Engineer: The target is a DUF3085 domain-containing protein from Hyphomicrobiales. The site is a set of strands and their neighboring loops, and the binder is a nanobody.

Target sequence: MTILQRNALEILIPGTTHVLERNGKEAYVYFGQDGTAHMLLDDGEARSGYWRLCDDGYVTDWDTGVTGDWILHHEENGIVYVGRQSGNRLRMIGVLFGNAKDLPRQAA

Starting nanobody: QLQLVESGGGLVQAGGSMRLSCAASGSSDDYGAGWHRQAPGKQRELVAAILRTRTYYDDSVKGRFTISRDNTKNTVYLQMNSLKVEDTAVYYCARLGGGRARYFYWGQGTQVTVSS

Co-folded model of the target and the binder:
Amino acid sequence: MTILQRNALEILIPGTTHVLERNGKEAYVYFGQDGTAHMLLDDGEARSGYWRLCDDGYVTDWDTGVTGDWILHHEENGIVYVGRQSGNRLRMIGVLFGNAKDLPRQAA
Amino acid sequence: QLQLVESGGGLVQAGGSMRLSCAASGSSDDYGAGWHRQAPGKQRELVAAILRTRTYYDDSVKGRFTISRDNTKNTVYLQMNSLKVEDTAVYYCARLGGGRARYFYWGQGTQVTVSS
């Protein structure tokens, strides 16, 4: 297990869409190179806001008032988001170039 | 639709001050606003943001720039003090519009040029 550091995060995160697995469904986060971010959760909730890198992770501030503070673990079976305070784990099942899911979107 | 009118840019000597304004027509309640800049040959970067009650500043401007809102005028400001030549860029206002879509709406940009 390795915690991804800034040099790896700078390749993996800006300008990409991360696909996260939650309870058999997908959630998406787009990280704009300009610091904007958009999320579509597995239950159809949409969020928009800002993100920035830290040395060993990233933080988000969402328009809903929710914040995120995430560490990325490279484990045997892939990359896992781990909440810095909560310890909650989200499996990353894909990294797509660009705003591949056309976020922001509201689920129907 | 959210429409934005940016103003306040121009030429200023290093060490000077300038205030940018971004007035919006339409709804932008409770979400947020930001200022971004793009210098020649560089990618557009976030300079400052205000989202609900939280503010953010890029390290290069912290202590010199202040973002603020006047909700009665539906206007967001960027006060820029102690300006440096490296602050030269096109500055873009971004507003996170209300409603279900949660889009960022962008101004057309205003040039700020800081001369030595």

How do the two meet?

Analyst: All structures and outcomes here come from comparing computed models, with nothing measured. Numbering is sequential along each chain, without an antibody scheme. The binder's CDR2 lies against target D61 to T64, its CDR3 reaches across target T36, H38 and A46 to Y50, and its framework touches target D34 and Y50. Each step is compared with the parent, the best design so far.

Engineer: What does L51Y+R54K+A101D do to the binder?

Analyst: It is predicted to bind far worse. In the parent's CDR2, L51 rests against target D61, W62 and D63, and R54 forms a salt bridge with target D61. A101 in CDR3 only grazes target P104. The variant has no reliable pose, so crowding by the larger tyrosine is just one possible cause.

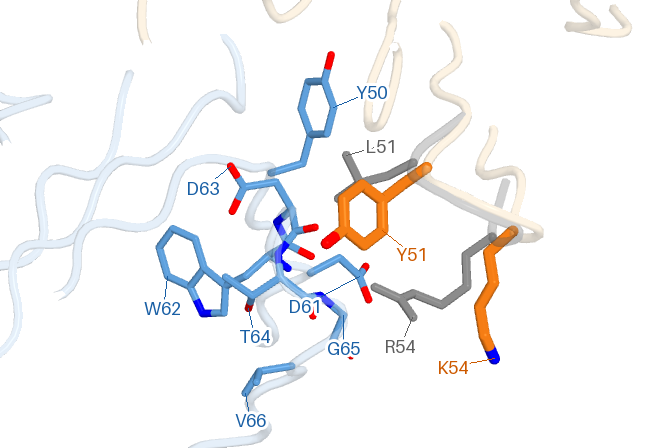
L51Y+R54K overlaid on the parent's pose near target D61, W62 and D63, with old side chains gray, new ones orange and target residues blue. Throughout, dashed lines are the polar contacts of just the one model drawn; only those that persist from model to model count as bonds in the text.

Engineer: How does A49L+R100F fare?

Analyst: The pair is computed to be strongly unfavorable, and its placement is uncertain. The parent's small A49 in CDR2 sits against target Y50, where leucine may not fit. R100 in CDR3 touches target Q106 and hydrogen bonds to it through the backbone, so either substitution could be responsible.

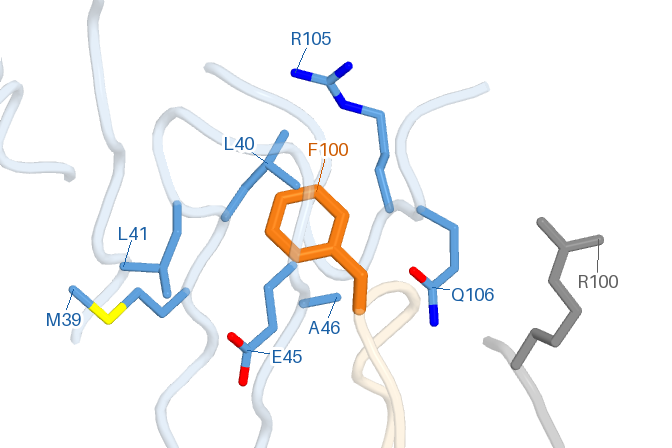
R100F on the parent's pose, near target E45, A46, R105 and Q106.

Engineer: What about L51I?

Analyst: It is expected to enhance affinity, and it joins the parent. Leucine contacts target D61, W62 and D63, whereas isoleucine contacts target Y50 and D61. Framework H36 also gains a hydrogen bond to target Y50. Isoleucine branches closer to the backbone, which may put the same hydrophobic bulk in a better position beside that ring.

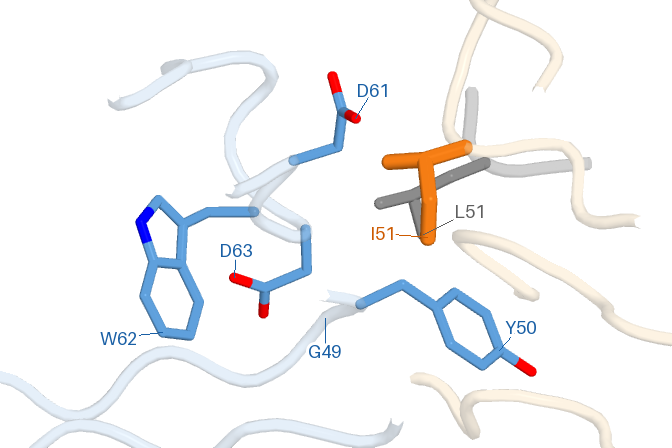
L51I beside target Y50, D61, W62 and D63.

Engineer: And G34F+I51V?

Analyst: That variant is predicted to bind much worse, with no dependable pose. G34 in CDR1 makes a backbone hydrogen bond to target Y50, a close approach that a phenyl ring could obstruct. Valine also trims the side chain lying against target Y50 and D61. The two effects cannot be separated.

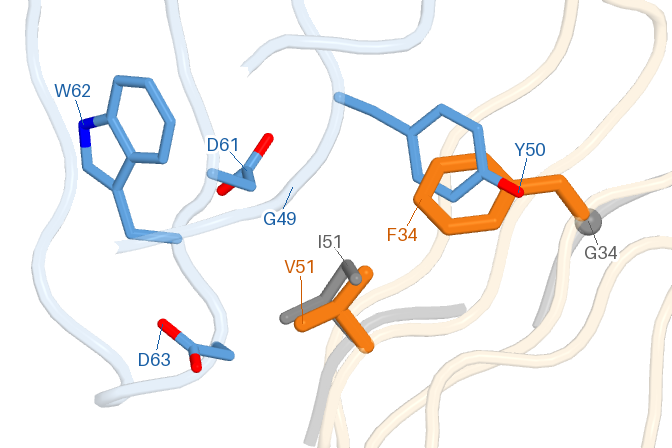
G34F+I51V superimposed on the parent's pose, with target G49, Y50 and D61.

Engineer: What comes of R52I+R102Y?

Analyst: It is expected to reduce affinity sharply. Both binder arginines engage target D63: R52 in CDR2 hydrogen bonds to its backbone, and R102 in CDR3 forms a salt bridge with it. The new contacts are uncertain, but removing two positive, hydrogen-bonding side chains plausibly leaves this acidic spot poorly matched.

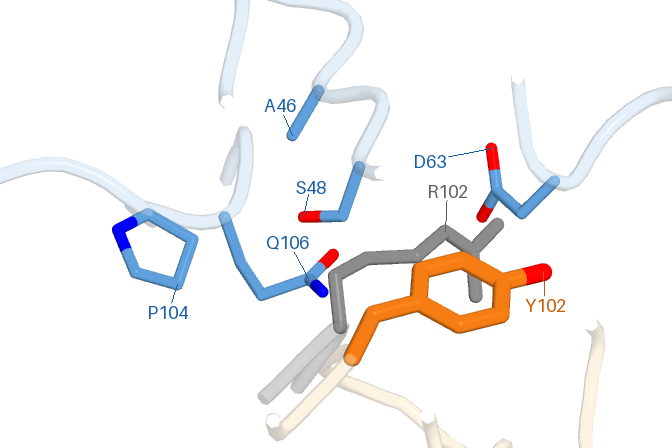
R102Y placed on the parent's pose, near target A46, S48 and D63.

Engineer: How about I51R+L96S+R102Y?

Analyst: This step is computed to be highly unfavorable and gives no trustworthy complex. In the parent, I51 meets target Y50 and D61, while L96 in CDR3 meets target S48 and D63. Polar replacements probably weaken that packing, and tyrosine cannot keep R102's salt bridge.

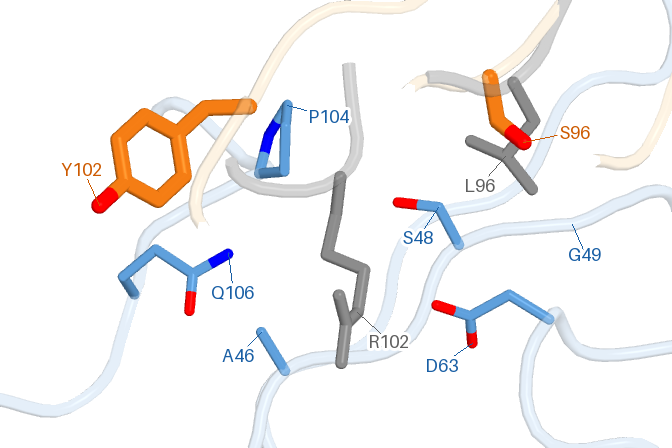
L96S+R102Y overlaid on the parent's pose, with target S48, G49 and D63.

Engineer: What happens with G34L+Y56F+R100Y?

Analyst: It is predicted to bind far worse and cannot be placed reliably. Y56 in CDR2 normally leans on target R52, and binder R100 on target Q106. A side chain at binder position 34 may again crowd target Y50, though the accompanying substitutions leave that unproven.

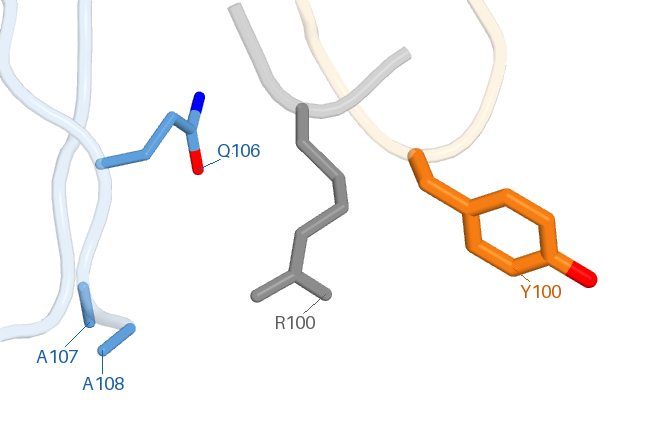
R100Y on the parent's pose, beside target Q106, A107 and A108.

Engineer: And I51R+R52S+R102Y?

Analyst: Together they are expected to reduce affinity greatly. No clear pose emerges, but the parent's contacts suggest why. Arginine puts a long, charged side chain where I51 fits against target Y50, serine may be too short to reach the backbone of target D63, and tyrosine removes the charge paired with that aspartate.

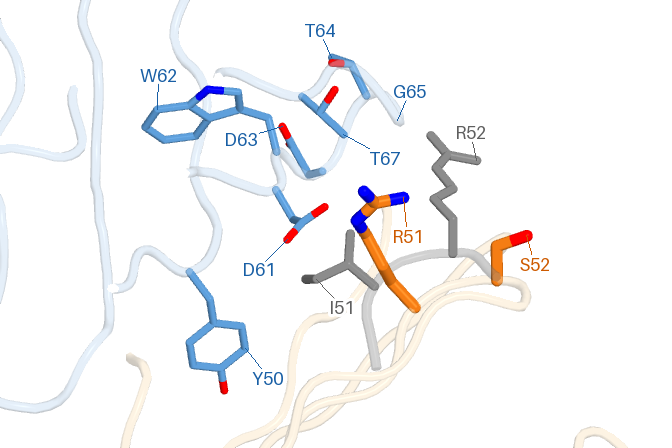
I51R+R52S superimposed on the parent's pose, near target Y50, D61, D63 and T64.

Engineer: What does I51L+T53E give?

Analyst: It is computed to be unfavorable. Leucine returns to target D61, W62 and D63 and gives up target Y50, while binder Y103 picks up target Q106. Neither threonine nor glutamate at CDR2 position 53 holds a lasting contact. Undoing L51I could explain the loss, although an added negative charge near an acidic patch might contribute.

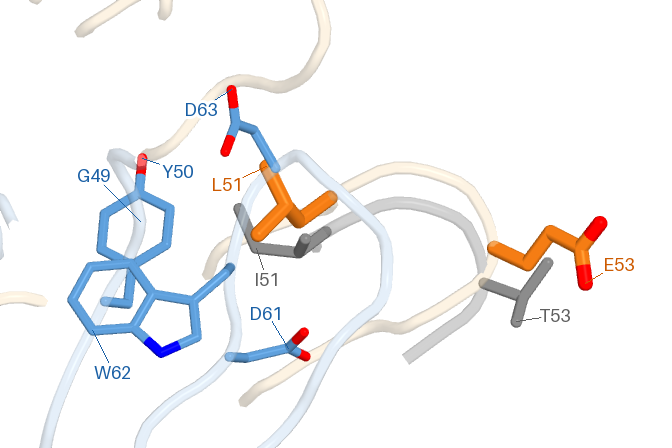
I51L+T53E with target Y50, D61, W62 and D63.

Engineer: How does G34D+R100K+F104T compare?

Analyst: It is predicted to bind much worse, with its position unresolved. F104 in CDR3 spans target T36, H38, G49 and Y50, a surface threonine is probably too small to cover. Aspartate also adds bulk and charge where G34 approaches target Y50. Lysine keeps R100's charge, but its share of the effect is unknown.

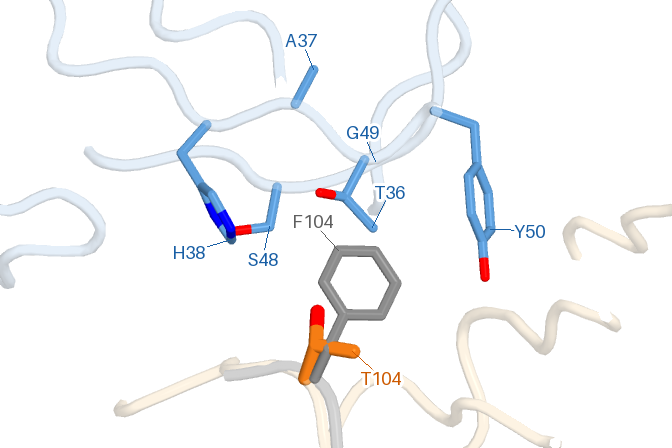
F104T placed on the parent's pose, against target T36, H38, G49 and Y50.

Engineer: What about Y31F+Y56W?

Analyst: This pair is predicted to bind better, and both substitutions carry forward. The partners stay the same: position 31 in CDR1 touches target D63, and position 56 touches target R52. Tryptophan's broader ring may offer that arginine better packing and cation–pi attraction, but the contacts alone do not show which substitution helps.

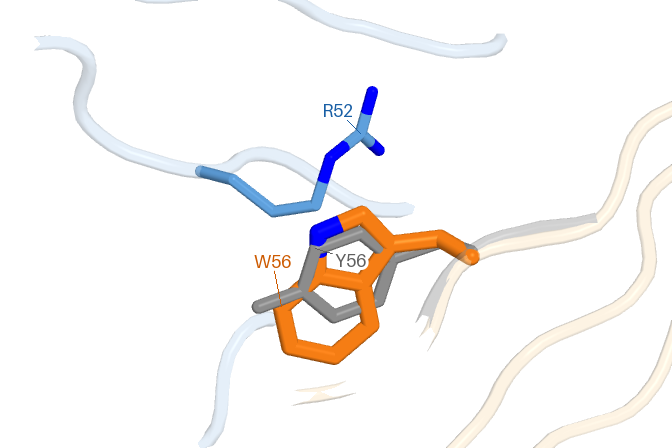
Y56W beside target R52.

Engineer: And F31N+R102H?

Analyst: Predicted binding is about unchanged, so the parent stays. N31 still touches target D63. H102 keeps the backbone hydrogen bond to target S48 and trades the salt bridge with target D63 for a hydrogen bond. It also rests on target A46 and hydrogen bonds to its backbone, which may offset the lost charge pairing.

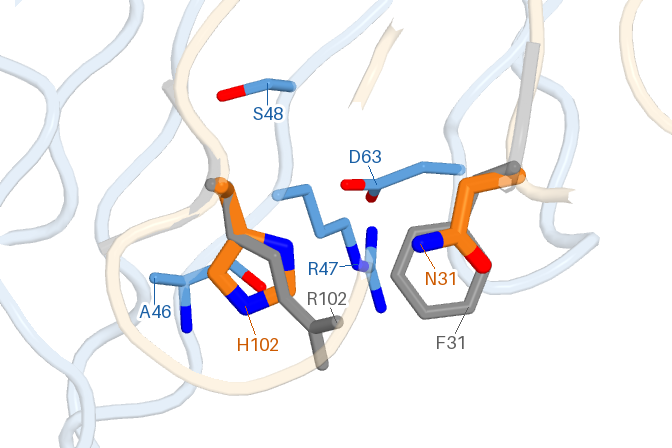
F31N+R102H with target A46, S48 and D63.

Engineer: What is the effect of L96R+F104N?

Analyst: It is computed to be very unfavorable, with no credible pose. L96 lies against target S48 and D63, and F104 covers the neighboring patch around target G49 and Y50. Replacing both with polar side chains likely disrupts much of CDR3's packing on the strands.

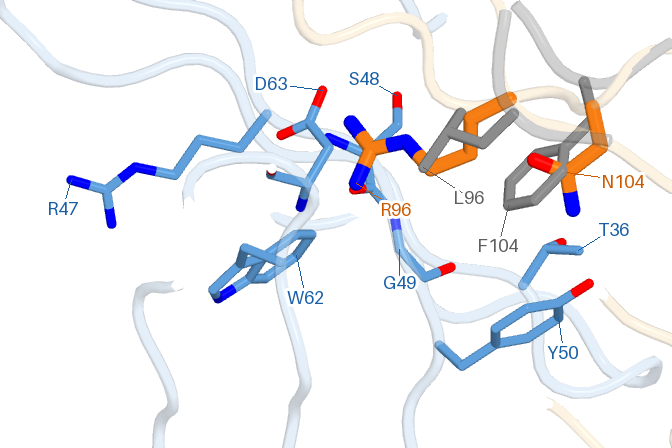
L96R+F104N overlaid on the parent's pose, near target T36, S48, Y50 and D63.

Engineer: And of F31Y+L96R?

Analyst: This step is expected to reduce affinity severely, and again the pose is uncertain. Tyrosine at binder position 31 sits against target D63 in earlier parents, so L96R is the likelier cause. Despite that nearby aspartate, arginine may be too long or too costly to bury in leucine's place.

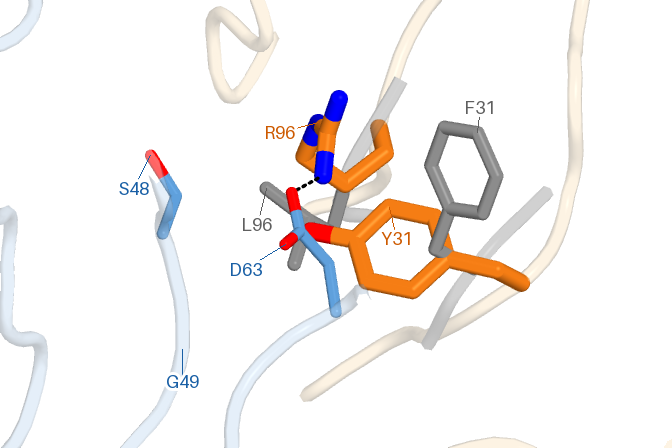
F31Y+L96R with target S48, G49 and D63.

Engineer: What does R102G do?

Analyst: With glycine there, the design is predicted to bind worse. The backbone hydrogen bond to target S48 survives, but the packing and salt bridge with target D63 disappear. This single substitution suggests that the side chain matters beyond the backbone pairing, though glycine may also loosen the loop.

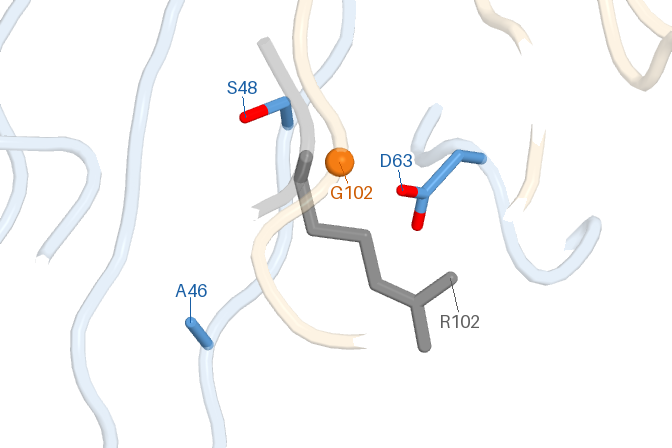
R102G near target A46, S48 and D63.

Engineer: How does A101D+R102H+Y103R fare?

Analyst: These CDR3 substitutions are computed to be favorable, and all are kept. H102 retains the backbone bond to target S48, hydrogen bonds to target D63 in place of the salt bridge, and adds packing and a hydrogen bond at target A46. Position 101 shifts from brushing target P104 and R105 to brushing target D63, and R103 only skims target P104, where tyrosine makes fuller contact. Histidine makes similar contacts in F31N+R102H without a net gain, so the contacts do not fully explain this result.

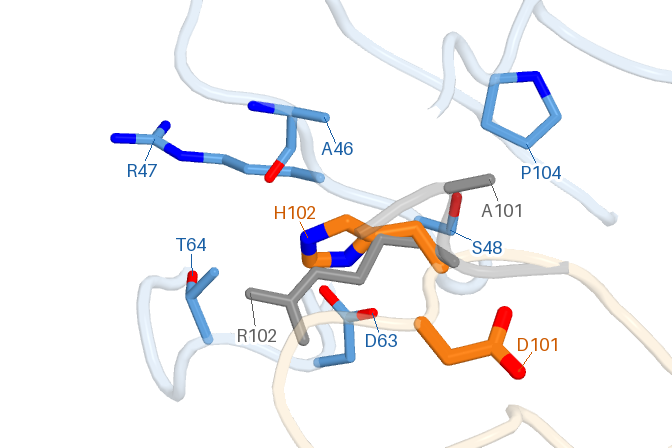
A101D+R102H with target A46, S48, D63 and P104.

Engineer: Which design is best overall?

Analyst: The one carrying Y31F+L51I+Y56W+A101D+R102H+Y103R. It is predicted to bind far better than the start, with a confidently modelled interface.

Final sequence: QLQLVESGGGLVQAGGSMRLSCAASGSSDDFGAGWHRQAPGKQRELVAAIIRTRTWYDDSVKGRFTISRDNTKNTVYLQMNSLKVEDTAVYYCARLGGGRDHRFYWGQGTQVTVSS

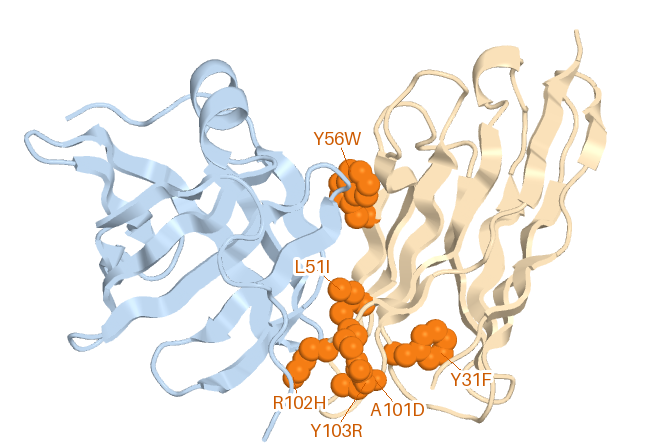
The whole final complex, with the target pale blue, the binder pale orange and side chains that differ from the start as orange spheres.

Engineer: So what does this target want from a binder?

Analyst: The predictions favor close packing around target Y50, with small residues at binder positions 34 and 49, isoleucine at 51 and phenylalanine at 104, supported by framework H36 and L46. Binder L96 and W106 extend that surface over target S48 and T36, and a broad aromatic at 56 faces target R52.

At the acidic patch, they favor positive charge and hydrogen bond donors. Binder R54 pairs with target D61 despite lying near the like-charged target R52, and binder R52 bonds to the backbone of target D63 and T64. Binder position 102 suits histidine or arginine, engaging target D63 while its backbone bonds to target S48.

They disfavor glycine at binder position 102, along with combinations that enlarge 34 or 49, put tyrosine or arginine at 51, make 96 or 104 polar, or put tyrosine at 102. Only L51I and R102G are seen alone, so the other preferences are inferences from grouped substitutions and modelled contacts.